Designing a nanobody against a BolA family protein

A lone tyrosine sits on a helix near the C-terminus of this BolA family protein from Dictyostelia. That helix and the neighboring strands form the site approached here by a nanobody. All structures and outcomes below are computed, not measured.

Target sequence: MVITTQILESRLKETFKDEKDKITIEDLSGGCGAKFQIIIGSDQFTGLGLLERHRLVNNLISDFMNDIHAVQLKTWTLSQYDEKIKQL

Starting nanobody: EVQLVESGGGLVQPGGSLRLSCAASGGTISNSLVGWFRQAPGKEREFVAAILTKYSAPAYADSVKGRFTISADNSKNTAYLQMNSLKPEDTAVYYCAKPRFGNSYDWGQGTLVTVSS

Predicted structure:
């Protein structure tokens, strides 16, 4: 099964439902569904360290990981955007 | 891979304005993080501005906040940097960039901005 950005976004929106939440998913394999960058901005990450945030997101998409080669995660609170984007 | 081409650089007097463009091909930027960076002679490349294009959500370096505006036109697959109130210290080669997987970037060739009286 080829995993699409739409499939991943629909899964993540089941948890990140706030209208302020930001979900950006880019297929970095030219549409082959092999490599994705996922950026999530949400205050649900408040109080969680980076590993906890990545585990949360990985758990939500774990059933797709047999069909995906790699995922790069960026997980920010809504207030962290300005600071975190500079670290790119 | 995405190809990025910057344009709009030139010579401008202090206090003047320029608008830089970053046209993308070989891929879309409508769901991307796109950044502008600059490098002055003898200095390291520094962050200027970035935008999450899906949400038009910008971020800026403190040195340009209030003077520069980053935007994106997803229908034209192009990001822009509007630079107002330019100062001599803004003189640099300006690059647009887009992250690739594995912490590498797609970079443009750069466009020179010279601010001098």

Residues are numbered sequentially along each chain, without an antibody numbering scheme. Every substitution is in the nanobody, and each step is compared with the working design, the best one so far.

Step 1. What happens with S32W/I51R, in CDR1 and CDR2? Prediction: The modelled interface deteriorates sharply. In the starting design, S32 hydrogen-bonds to the target's E26, and I51 grazes the target's tyrosine, Y81. The variant has no reliable pose. The bulky indole or the new charge may be hard to accommodate.

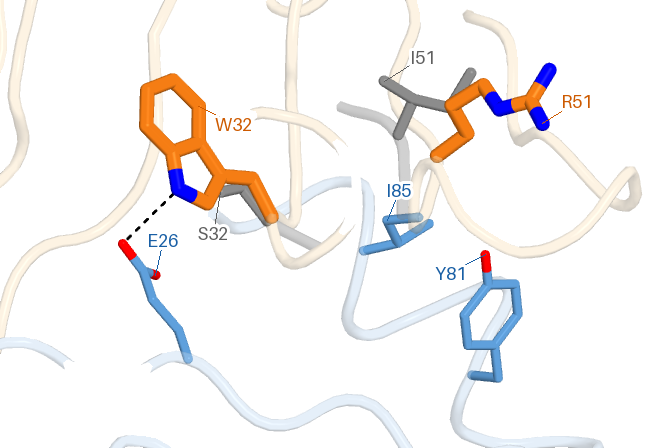
S32W/I51R near target E26, Y81 and I85, with old side chains gray, new ones orange and target residues blue. These views use one predicted model apiece and draw its polar contacts as dashes; the discussion ignores those that don't recur across predictions.

Step 2. How does L33I/L52D/Y105T, spanning all three CDRs, fare? Prediction: The modelled interface improves, and this becomes the working design. I33 keeps leucine's contacts with the target's I39, I85 and L88 and adds W76. Where L52 lay against the target's Y81 and bonded to it through the backbone, D52 touches and hydrogen-bonds to both Y81 and T24. A carboxylate plausibly suits these hydroxyl groups. The gain comes despite losses: T105 gives up tyrosine's hydrogen bond and most of its contact with target L88, and the bonds from S32 to target E26 and from A57 to target Y81 disappear. No single substitution can be credited.

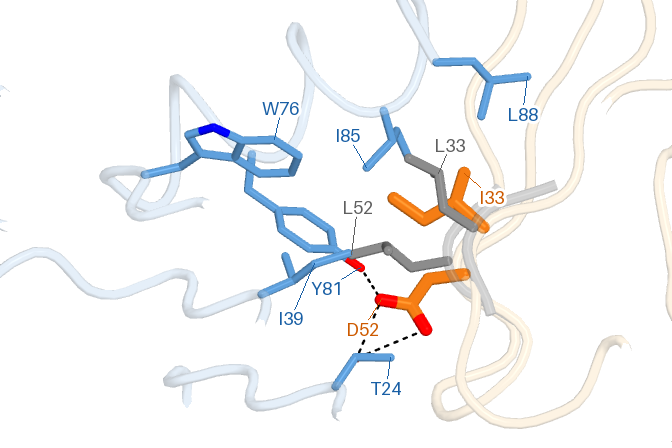
L33I/L52D with target T24, I39, W76, Y81, I85 and L88.

Step 3. What follows from I33V/Y55R, in CDR1 and CDR2? Prediction: Predicted affinity decreases greatly. The shorter V33 still reaches the target's I85 and L88 but misses I39 and W76. R55 keeps tyrosine's bond to the backbone of target I23 and adds one to T24, but no longer nestles against I23. D52 also loses its bond to target T24. Poorer nonpolar packing may outweigh the new bond.

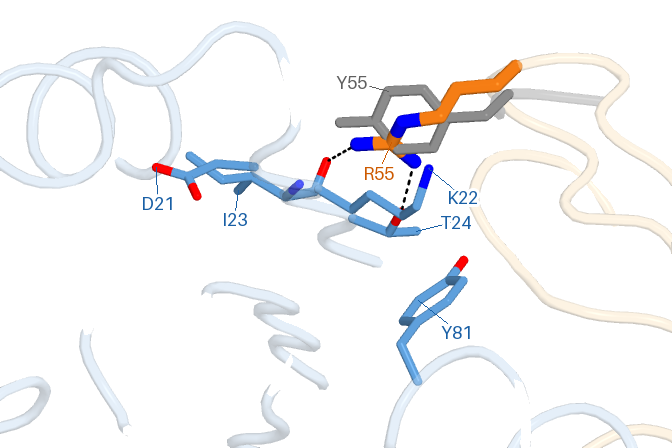
Y55R beside target K22, I23 and T24.

Step 4. What is the effect of I33L/D52E/F101S, one substitution per CDR? Prediction: The combination is predicted to diminish binding severely, and no dependable pose emerges. F101 normally rests against the target's L28, K35, A70, V71 and Q72, a broad patch that serine could hardly cover. Glutamate may also overshoot the hydroxyls that D52 meets. Leucine at 33 is a less likely cause, since the starting design accommodates it.

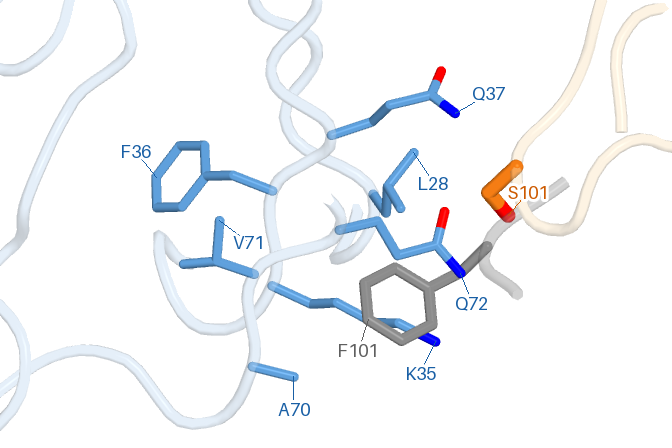
F101S amid target L28, K35, A70, V71 and Q72.

Step 5. Where does K54Y/F101L, in CDR2 and CDR3, lead? Prediction: The modelled interface deteriorates markedly. K54 forms a salt bridge with the target's E9, bonds to the I23 backbone and touches T24, whereas Y54 offers only a hydrogen bond to E9. L101 retains target L28 and Q72 but loses K35, A70 and V71, suggesting that leucine cannot replace the flat ring. A new bond from N31 to the backbone of target I25 does not compensate.

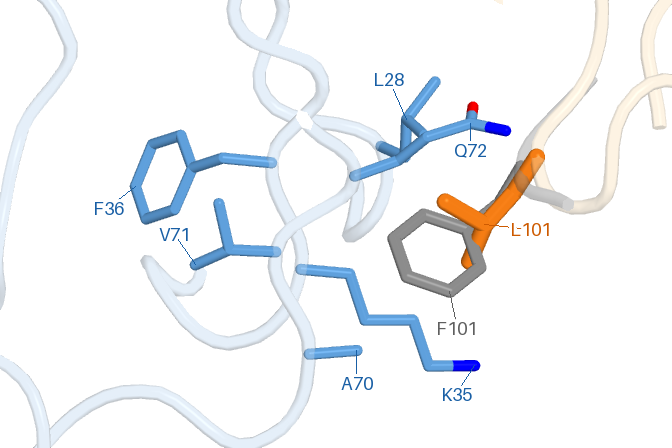
F101L with target L28, K35, A70, V71 and Q72.

Step 6. How does CDR3 respond to A97V/N103L? Prediction: Predicted affinity decreases. Position 97 only brushes target L88 either way, while L103 settles against target L28 and Q72, where asparagine had hardly any contact. The pose shifts: R100 and F101 gain backbone bonds to the target's Q37 and K74, respectively, but I33 leaves the target's I39, W76 and L88. The CDR3 gains seem to come at CDR1's expense.

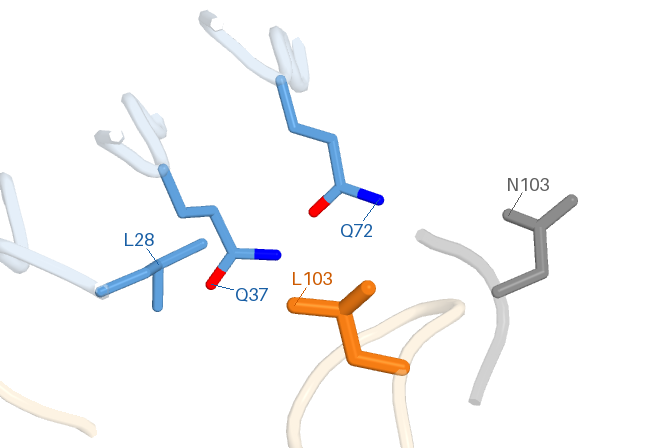
N103L near target L28, Q37 and Q72.

Step 7. What does Y55F/G102K, in CDR2 and CDR3, do? Prediction: It is predicted to diminish binding greatly. F55 still lies against the target's K22 and I23 but, lacking a hydroxyl, loses the bond to the I23 backbone. K102 preserves glycine's backbone bond to target Q72. The missing hydroxyl is the visible cost, though replacing glycine could also strain the loop.

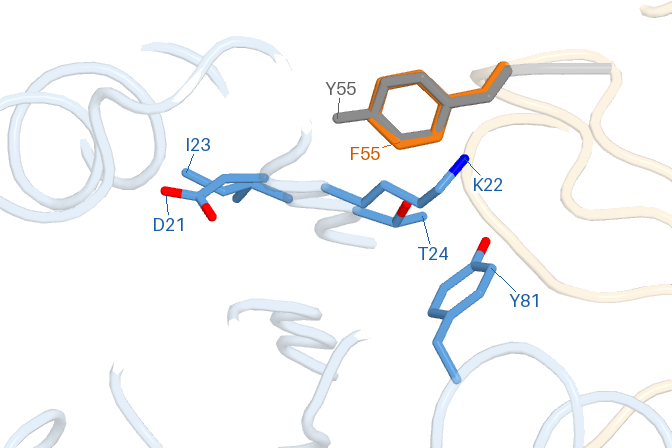
Y55F beside target K22, I23 and T24.

Step 8. What comes of A50K/G102V, in CDR2 and CDR3? Prediction: The modelled interface deteriorates badly, leaving the pose uncertain. A50 sits at the edge of the target's nonpolar I85, probably a poor place for a long, charged side chain. Branched valine might also disturb the backbone through which G102 bonds to target Q72.

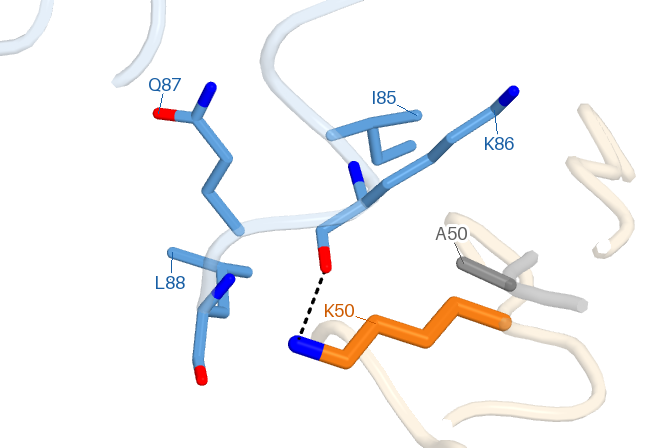
A50K near target I85, K86, Q87 and L88.

Step 9. How does K98N/P99V/F101L, all within CDR3, compare? Prediction: Predicted affinity decreases steeply, with no trustworthy pose. Asparagine cannot reproduce the salt bridge from K98 to target E26. The variant also removes the rigid proline that touches target L88 and the aromatic ring at 101. Any of these could be responsible.

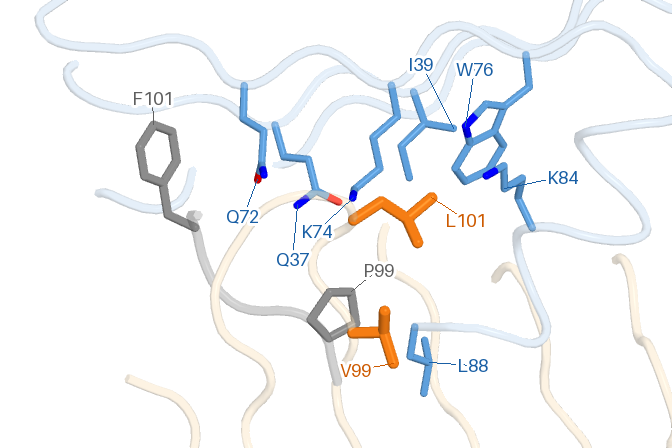
P99V/F101L laid onto the earlier design's pose, with target Q37, I39, Q72, K74, W76 and L88.

Step 10. What results from S32Y/I33D in CDR1? Prediction: The pair is predicted to diminish binding drastically, and its placement is unresolved. Aspartate would put a charge among the target's hydrophobic I39, W76, I85 and L88, where I33 sits. Tyrosine may be too large for the spot where S32 skims target T24 and E26.

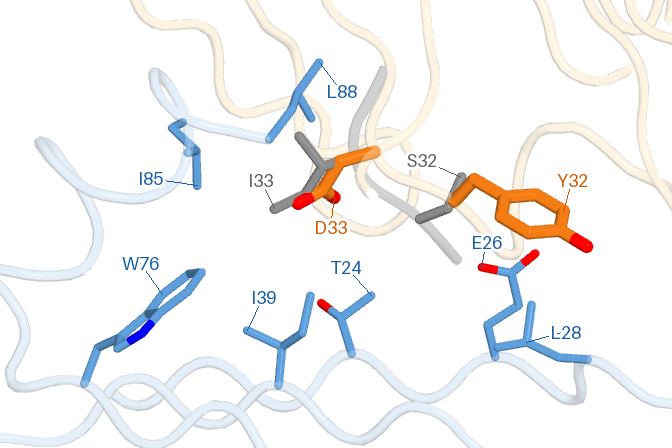
S32Y/I33D laid onto the earlier design's pose, with target T24, E26, I39, W76, I85 and L88.

Step 11. What is expected of T28K/S32K, also in CDR1? Prediction: The modelled interface deteriorates greatly. Both original residues lightly touch the target's acidic E26, so lysines might look complementary, yet no credible pose results. The contacts do not explain this, although K98 already supplies E26 with a charged partner.

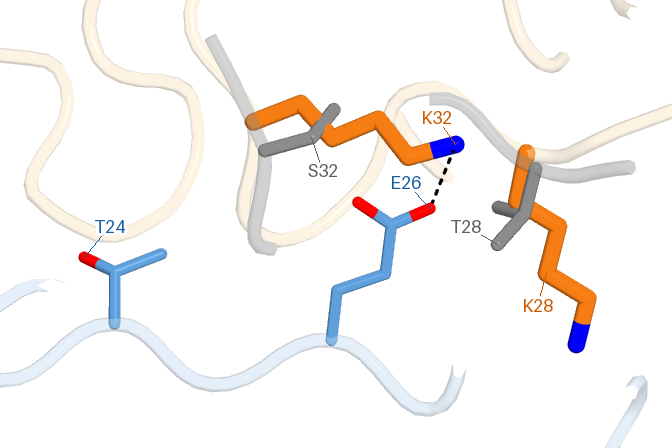
T28K/S32K near target T24 and E26.

Step 12. How does N31Y/K54I/N103H, spread over the three CDRs, perform? Prediction: Predicted affinity decreases sharply, and the pose is undetermined. N31 only grazes target T24 through E26, and N103 target Q72. The clearest chemical cost is at 54, where isoleucine's side chain can offer target E9 neither a charge nor a hydrogen bond.

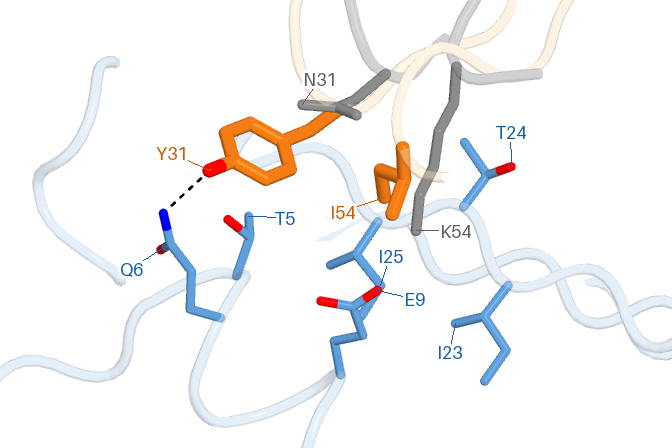
N31Y/K54I with target Q6, E9, I23, T24 and I25.

Step 13. What about T28N/N31Y/D52A, in CDR1 and CDR2? Prediction: The modelled interface deteriorates substantially. N28 stays marginal to target E26, Y31 gains a hydrogen bond to target Q6, and S32 regains its bond to E26. However, A52 loses aspartate's bonds to target T24 and Y81, and K54 comes close to the like charge of target K13. These costs appear to dominate.

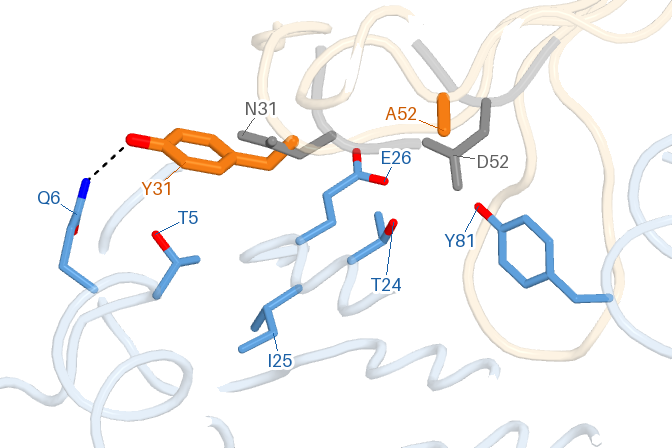
T28N/N31Y/D52A at positions 31 and 52, with target Q6, T24, I25, E26 and Y81.

Step 14. What effect has S32N/F101V, in CDR1 and CDR3? Prediction: A large decrease in predicted affinity comes with an unreliable pose. Valine is hydrophobic but probably too short to span the target patch from L28 to Q72 as F101 does. The part played by asparagine, near target E26, is unclear.

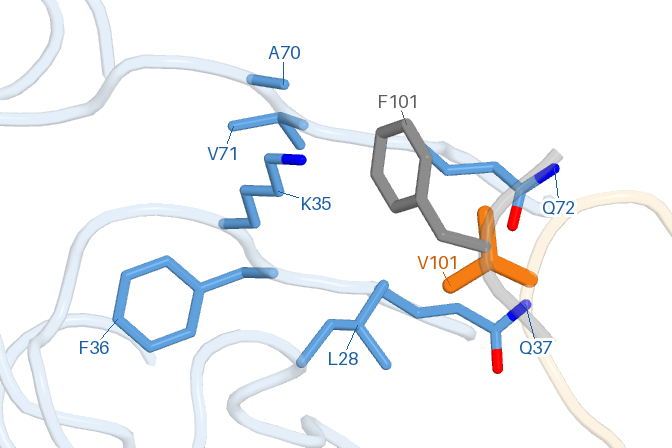
F101V amid target L28, K35, A70, V71 and Q72.

Step 15. What happens with S32T/K54H, in CDR1 and CDR2? Prediction: The pair is predicted to boost binding and is carried forward as the working design. T32 hydrogen-bonds to target E26, which serine had only been skimming. H54 trades lysine's salt bridge with target E9 for a hydrogen bond and keeps the T24 contact, though the bond to the I23 backbone goes. I33 also loses target W76. The restored E26 bond may drive the gain, but the two substitutions are not tested separately.

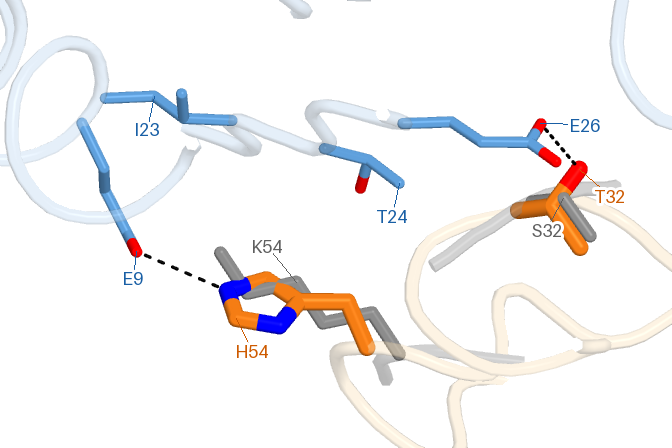
S32T/K54H with target E9, I23, T24 and E26.

Step 16. How does I33T/D52T/A97S, one per CDR, turn out? Prediction: Predicted affinity decreases heavily. T33 keeps target L88 but loses I39 and I85, while T52 bonds to target Y81 but not T24. H54 also slips off target T24, and position 97 remains peripheral. Threonine seems too small and polar at 33, and an incomplete stand-in for the carboxylate at 52.

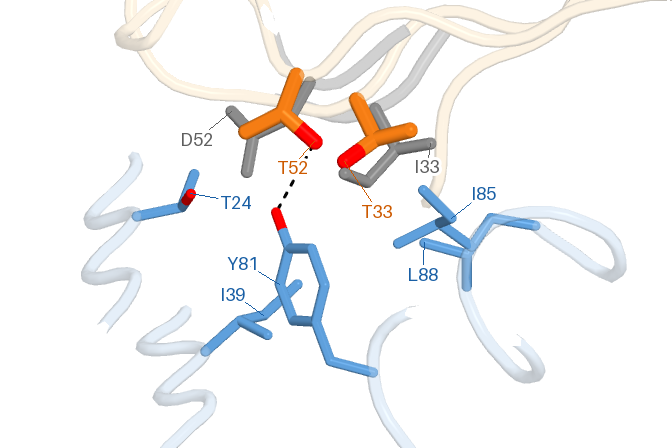
I33T/D52T with target T24, I39, Y81, I85 and L88.

Step 17. What follows from T28S/Y55F/F101L, again across the CDRs? Prediction: The modelled interface deteriorates considerably. S28, like threonine, hardly meets target E26. F55 loses the bond to the backbone of target I23, and L101 loses target K35, A70 and V71. These losses echo steps 7 and 5, suggesting that even conservative substitutions are costly here.

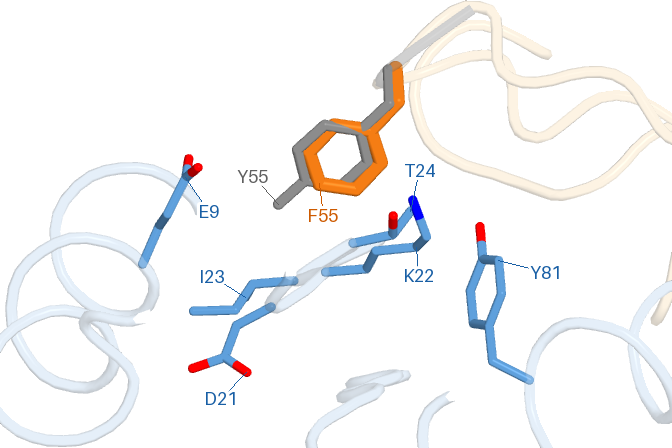
Y55F near target E9, K22, I23 and T24.

Step 18. What does N31Y/I33N do in CDR1? Prediction: It is predicted to diminish binding strongly, and no convincing pose is found. Tyrosine adds bulk where N31 skirts target T24 through E26. The likelier problem is a polar amide replacing I33 against the target's nonpolar I39, I85 and L88.

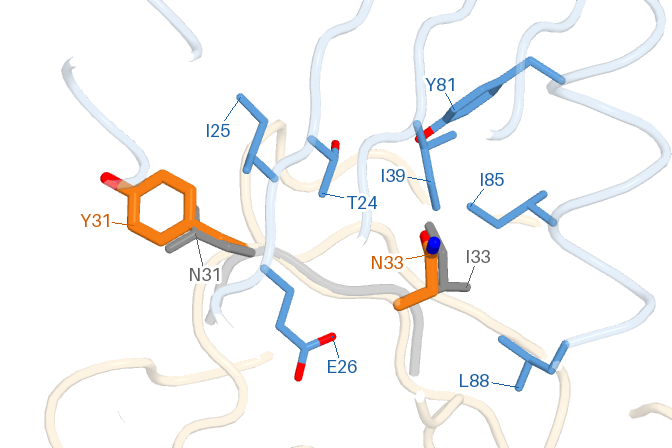
N31Y/I33N with target T24, I25, E26, I39, I85 and L88.

The best design overall is that of step 15, carrying S32T/L33I/L52D/K54H/Y105T. Its predicted binding is far better than that of the start, although the modelled interface is only moderately certain.

Final nanobody: EVQLVESGGGLVQPGGSLRLSCAASGGTISNTIVGWFRQAPGKEREFVAAIDTHYSAPAYADSVKGRFTISADNSKNTAYLQMNSLKPEDTAVYYCAKPRFGNSTDWGQGTLVTVSS

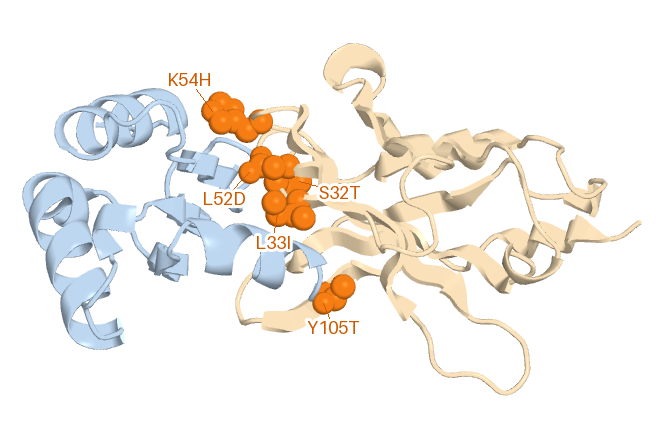
The final complex, with the target pale blue, the nanobody pale orange and side chains that differ from the start as orange spheres.

Because substitutions always come in groups, the preferences at each position are inferences. The predictions favor two nonpolar anchors: isoleucine at nanobody position 33 against target I39, I85 and L88, and phenylalanine at 101 across target L28, K35 and A70 through Q72. The nanobody's F37, F47, A59 and P99 add contacts with target I85, K86 and L88.

Around these anchors, the predictions favor well-placed polar groups: aspartate at 52 for target T24 and Y81, tyrosine at 55 for the I23 backbone, and histidine or lysine at 54 for E9. Target E26 pairs with lysine at 98 and a small hydroxyl side chain, preferably threonine, at 32, while target Q72 bonds to the nanobody's G102 backbone and N103. They argue against smaller or polar residues at 33, bulky ones at 32, removing the ring at 101 or the hydroxyl at 55, replacing glycine at 102, and adding peripheral contacts at the cost of these central ones.